A binder for the bacterial TIGR04076 family protein faces a chemically mixed site. Aromatic rings, prolines and isoleucines offer greasy surface to cover, but they lie among polar loops and charges of both signs, which are costly to pull away from water without a partner.

The target sequence: MSRRPKIKITITDRRGKMGCHRGHHVGEVFDFDEDRGKICPMAMHCAFPYIDILRYGGTIPGQEKGKAEFCCSDADTIMVFEAEIVEQ

The starting design, a 71-residue minibinder that meets the target with two helices: SERERLRRDIADVKDLIRVLRKAIRNHRLIIDHTPPEAYEPKRMSSETIAMLERNVRRKQAELARLQRELQ

A model of the two together, with the target as the first chain:
Amino acid sequence: MSRRPKIKITITDRRGKMGCHRGHHVGEVFDFDEDRGKICPMAMHCAFPYIDILRYGGTIPGQEKGKAEFCCSDADTIMVFEAEIVEQ
Amino acid sequence: SERERLRRDIADVKDLIRVLRKAIRNHRLIIDHTPPEAYEPKRMSSETIAMLERNVRRKQAELARLQRELQ
Repeated sequence: MSRRPKIKITITDRRGKMGCHRGHHVGEVFDFDEDRGKICPMAMHCAFPYIDILRYGGTIPGQEKGKAEFCCSDADTIMVFEAEIVEQ
Repeated sequence: SERERLRRDIADVKDLIRVLRKAIRNHRLIIDHTPPEAYEPKRMSSETIAMLERNVRRKQAELARLQRELQ
């Protein structure tokens, strides 16, 4: 493959009373490749299986084609993310 | 009141447990639908499930404590 598709990651929800320990907030948008270091490492660990499926053209079971919803693995404040293939 | 605050805390912890359990199910589905040779994504989802399961146990203990305080 000469080029990988762009993946946009958006923080779409927050569950829990407190703010995210990494300072993330709902509405933040990241480019997976350019902004990887700006996203919480625990969240990125949770994200990689989803990103891998999307980049190979797969569909996450039970989810819309080209999209993946996942969350971080924190216990007190859970940030919810949506990864989406962006056409170039 | 204190009791109203405690009831809200209980509801919040129950919500967190539900979200964590949904995440566990999703990672299990990924593992089940991932080709056998794709061991890296399967390993990463398995590690995430282990972390999520530990956090479910922590929240369940917190829930029990809060429910005792409400008595």

Every structure and ranking here comes from computer prediction, with nothing measured at the bench.

The first variant changes the binder's histidine 27 to arginine and methionine 44 to alanine, and ranks far lower than the start. His27, on the first helix, rests against the target's Cys46 and Tyr50, while Met44, on the second, covers its His45, Phe48 and Pro49. The variant has no reliable modelled position on the target. Adding a long charged chain or removing nonpolar bulk could each be responsible.

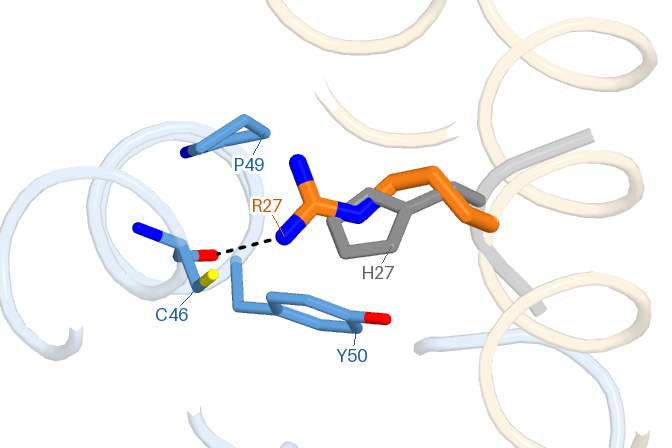
Histidine 27 to arginine beside target Cys46, Pro49 and Tyr50, with the old side chain gray, the new one orange and target residues blue. In every panel, a dashed line is a polar contact in that particular model; a bond that most other predictions lack is treated as absent in the text.

Changing aspartate 12 to glutamate and isoleucine 30 to phenylalanine also ranks far lower. On the first helix, Asp12 only grazes the target's Lys17, whereas Ile30 nestles among its Pro49, Tyr50 and Ile53. A rigid ring may fit that spot poorly, but the predicted complex is too uncertain to tell.

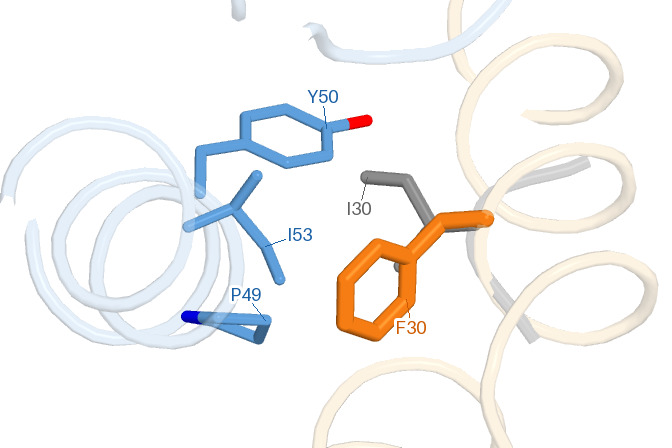
Isoleucine 30 to phenylalanine, with target Pro49, Tyr50 and Ile53.

Leucine 20 to valine, on its own, is predicted to weaken binding. Leu20 reaches from the first helix to Ile78 on a target strand, and with valine the binder's placement becomes uncertain. Valine is also nonpolar, but shorter and less at home in a helix, so either reach or helix stability may suffer.

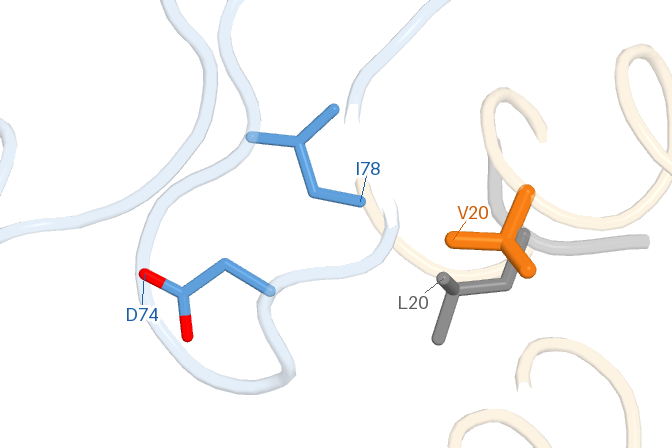
Leucine 20 to valine, near target Asp74 and Ile78.

With aspartate 9 to arginine and asparagine 55 to leucine, the design ranks far worse. Asp9 forms a salt bridge with the target's Lys17, and Asn55, on the second helix, hydrogen-bonds to the backbone of target Ser73 and touches Ala75. No dependable arrangement emerges for the variant, though chemistry suggests two problems: arginine would repel the lysine, and leucine's side chain cannot make the hydrogen bond.

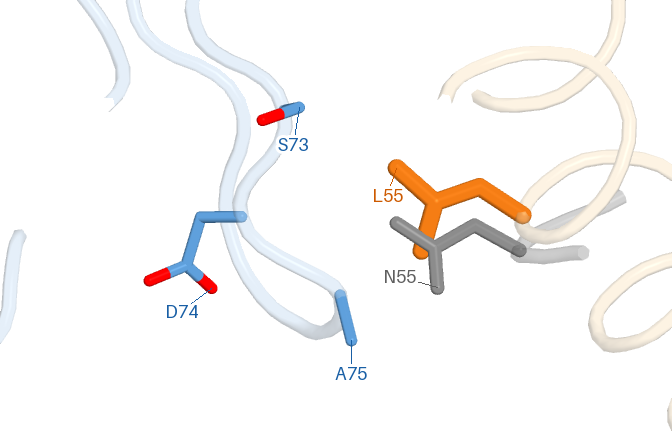
Asparagine 55 to leucine, beside target Ser73, Asp74 and Ala75.

Isoleucine 30 to tryptophan with methionine 51 to asparagine is predicted to weaken binding greatly. A very large ring replaces the isoleucine lying against target Pro49, Tyr50 and Ile53, and a short amide replaces the methionine against target Ser73. The docking is again unclear. Both aromatic substitutions at position 30 have fared badly, which hints at limited room, though neither comes alone.

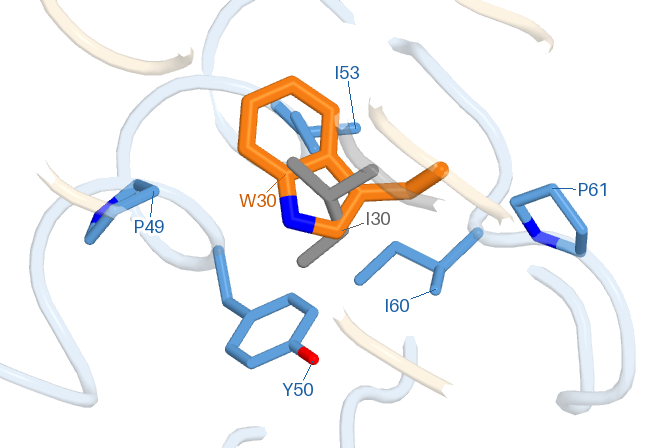
Isoleucine 30 to tryptophan, among target Pro49, Tyr50, Ile53, Ile60 and Pro61.

Aspartate 12 to asparagine ranks higher than the start and becomes the best design so far. Where aspartate only brushes the target's Lys17, the similarly sized, neutral asparagine settles against it. Losing a negative charge beside a lysine might seem costly, but the aspartate has no salt bridge to lose, and an amide may shed its water more easily.

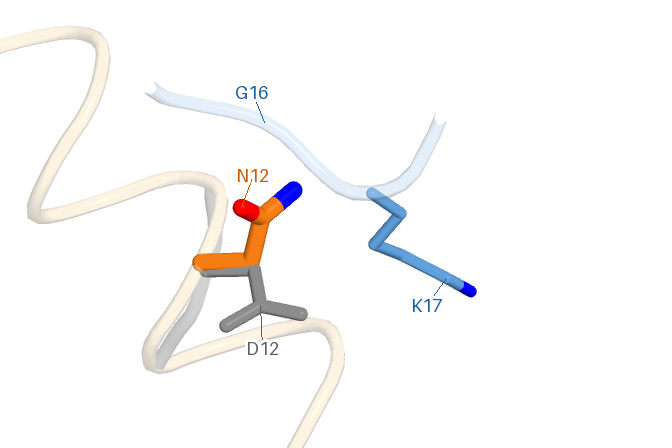
Aspartate 12 to asparagine, next to target Gly16 and Lys17.

Adding asparagine 26 to phenylalanine and methionine 51 to threonine ranks better, and both changes are kept. Asn26, on the first helix, hardly reaches the target's Tyr50 and Gln63, while the ring lies against Gly62 and Gln63 in a target loop. Position 51 makes only glancing contact before and after in this comparison. Fuller coverage of the loop is a plausible reason, although the two changes cannot be separated.

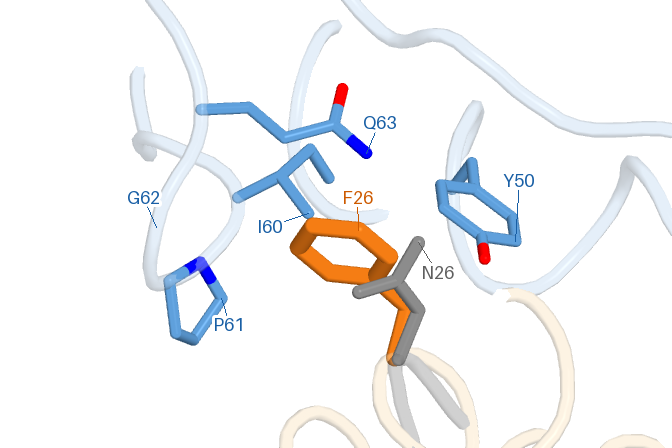
Asparagine 26 to phenylalanine, with target Tyr50 and the loop from Ile60 to Gln63.

The next variant combines arginine 18 to serine, phenylalanine 26 to glutamine and methionine 44 to phenylalanine. It is predicted to strengthen binding, and all three carry forward. Gln26 leans on the target's Tyr50 and hydrogen-bonds to its Gln63 and the backbone of its Pro61, bonds that phenylalanine cannot offer. Phe44 covers target His45, Phe48 and Pro49 as methionine did, with a flat ring that may suit these cyclic neighbours. Neither side chain at position 18 keeps a consistent contact, though serine removes a positive charge. Any of the three could contribute.

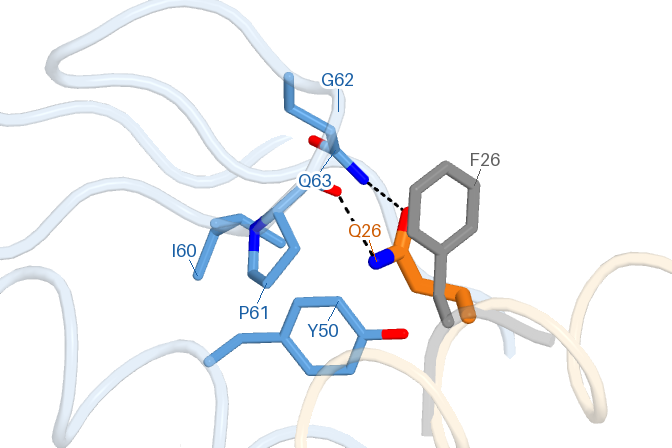
Phenylalanine 26 to glutamine, with target Tyr50, Ile60, Pro61, Gly62 and Gln63.

Leucine 52 to phenylalanine ranks lower than the best design so far. On the second helix, Leu52 touches target Ser73. The ring extends that contact to Cys46, Cys71 and Cys72, and the binder's Arg58 gains a salt bridge with target Asp76. These added contacts do not explain the drop: touching more of the target is no guarantee of a better rank.

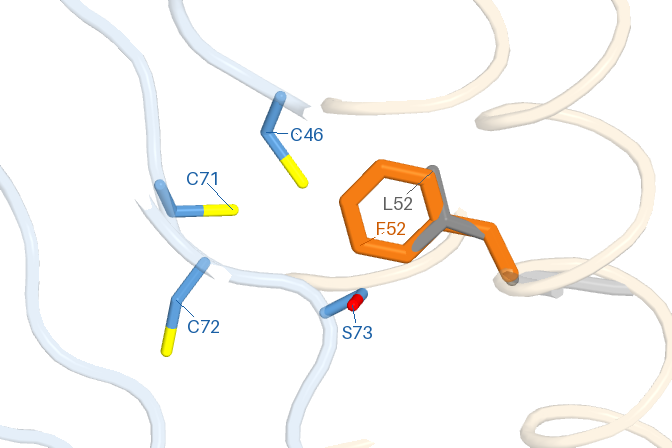
Leucine 52 to phenylalanine, near target Cys46, Cys71, Cys72 and Ser73.

Arginine 8 to aspartate plus lysine 22 to arginine leaves the ranking about level, and the pair is not kept. Both sit on the first helix. Arg8 has no lasting contact, and Asp8 merely skims target Lys17. Lys22's salt bridge with target Glu69 disappears with arginine, suggesting that the bridge matters little or that the other change offsets its loss.

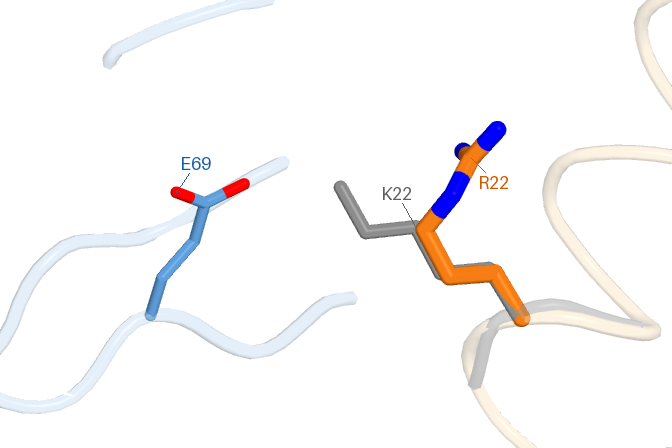
Lysine 22 to arginine, with target Glu69.

Changing glutamate 47 to asparagine and threonine 48 to tyrosine ranks far worse. Glu47, on the second helix, lies against the target's His45 and hydrogen-bonds to it, and the shorter asparagine loses both interactions. Thr48 touches target Cys46, while tyrosine reaches His45 too. Meanwhile, binder Phe44 loses target His45, and binder Thr51 loses target Ser73. The missing hydrogen bond, crowding by the ring, or both may account for the fall.

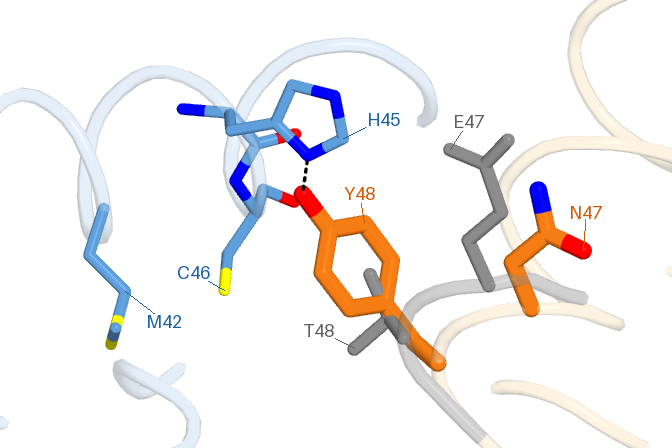
Threonine 48 to tyrosine and glutamate 47 to asparagine, beside target Met42, His45 and Cys46.

Leucine 20 to methionine with proline 41 to valine ranks higher, giving a new best design so far. The long, flexible Met20 preserves the contact with target Ile78, consistent with a need for reach there. Val41 keeps proline's contact with target Pro49 and adds Asp52. It also restores a backbone NH, which could alter how this part of the second helix sits. Either change may be behind the gain.

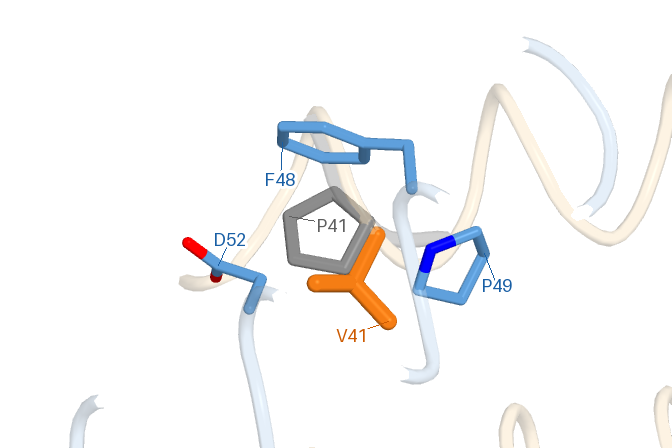
Proline 41 to valine, near target Phe48, Pro49 and Asp52.

Leucine 16 to glutamate is predicted to weaken binding sharply. From the first helix, Leu16 spans the target's Arg15, Asp76 and Ile78, of which glutamate retains only Ile78. The losses spread: binder Asn12 leaves target Lys17, and binder Lys59 loses both its contact with target Ala75 and its salt bridge with Asp76. A carboxylate probably sits poorly between a nonpolar isoleucine and another acid, even with an arginine nearby.

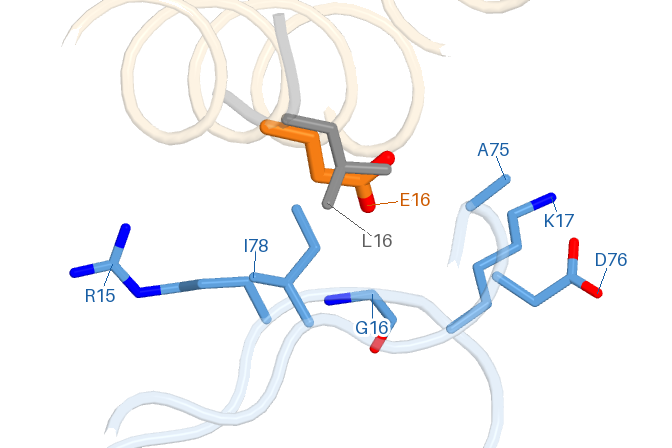
Leucine 16 to glutamate, among target Arg15, Lys17, Ala75, Asp76 and Ile78.

Valine 41 to leucine together with phenylalanine 44 to leucine ranks about the same, so neither is adopted. Leu41 stays on the target's Pro49 and trades Asp52 for Ile53, while Leu44 holds Pro49 but gives up His45 and Phe48. Binder Ile30 and Glu40 also lose target Pro49 and Phe48, respectively. The contacts do not readily explain the level result, though both positions remain hydrophobic.

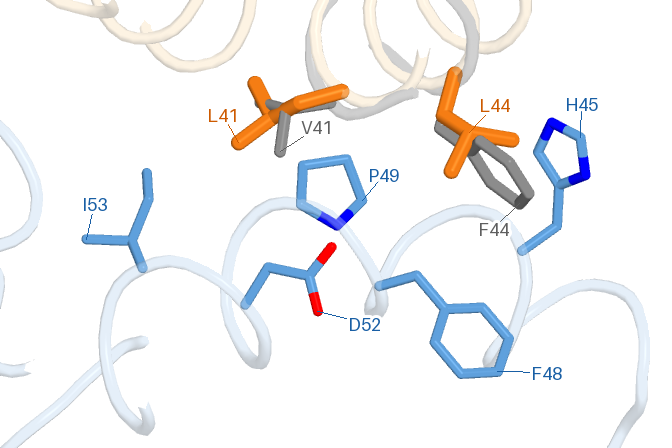
Phenylalanine 44 to leucine and valine 41 to leucine, with target His45, Phe48, Pro49, Asp52 and Ile53.

A variant carrying asparagine 12 to leucine, aspartate 15 to serine and asparagine 55 to glutamine ranks worse. Leu12 touches target Gly16 as well as Lys17, and Ser15 replaces a salt bridge to target Arg15 with a hydrogen bond. Gln55, one carbon longer than asparagine, stays against target Ala75 but misses the Ser73 backbone. Elsewhere, binder Met20 gains target Ala75, while binder Leu16 and Thr51 lose target Asp76 and Ser73, respectively. Poorer polar pairing may be the cause, but no single change can be blamed.

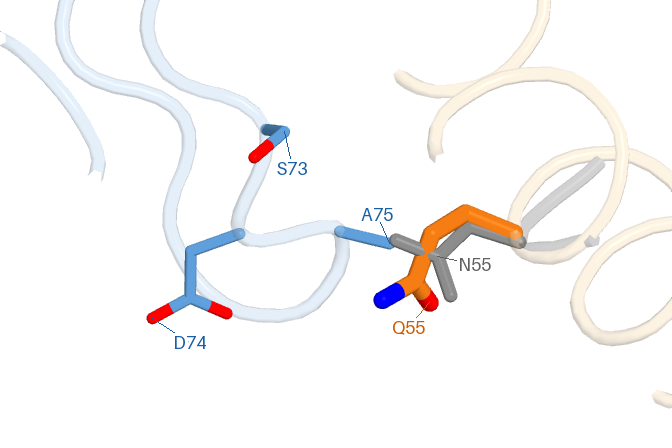
Asparagine 55 to glutamine, beside target Ser73, Asp74 and Ala75.

Aspartate 9 to leucine and threonine 48 to isoleucine leave the rank essentially unchanged and are not retained. Leu9 rests on target Lys17 in place of the salt bridge, and binder Arg8 now sits near that like charge. Ile48 adds target His45 and Pro49 to threonine's contact with Cys46. Binder His27 gains a hydrogen bond to target Tyr50, while binder Glu47 and Thr51 lose packing against target His45 and Ser73, respectively. Gains and losses may simply cancel.

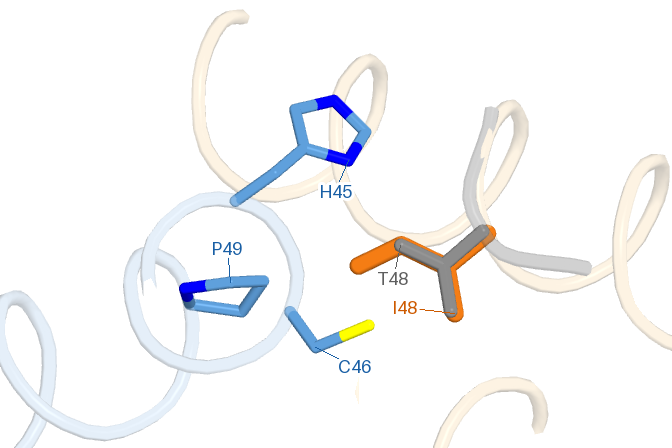
Threonine 48 to isoleucine, near target His45, Cys46 and Pro49.

The best design overall carries Asn12, Ser18, Met20, Gln26, Val41, Phe44 and Thr51. It ranks far higher than the start, and its interface is predicted with confidence.

Its sequence: SERERLRRDIANVKDLISVMRKAIRQHRLIIDHTPPEAYEVKRFSSETIATLERNVRRKQAELARLQRELQ

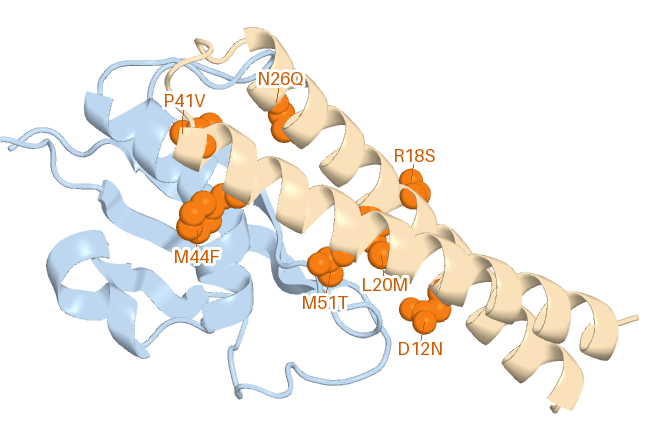
The whole final complex, with the target pale blue, the binder pale orange and side chains that differ from the start as orange spheres.

The predictions favor a binder that covers two nonpolar patches. Binder Leu16, Val19 and Met20 gather on the target's Ile78, where hydrophobic side chains with enough reach appear to suit. Binder Ile30, Val41 and Phe44 cover the target helix around Pro49, with leucines tolerated as a pair at 41 and 44.

Around these patches, the favored design supplies polar partners: a neutral amide at 12 against target Lys17, Gln26 and Asn55 for the backbone of the target's loops, Asp15 for its Arg15, Glu47 for its His45 and Lys59 for its Asp76. Of these, only position 12 is tested alone.

The clearest things to avoid are glutamate at 16, valine at 20 and phenylalanine at 52, each predicted to weaken binding by itself. With less certainty, since they come alongside other changes, the predictions also disfavor large aromatic rings at 30 and 48, arginine at 9 or 27, alanine at 44, and side chains that give up the hydrogen bonds at 47 and 55.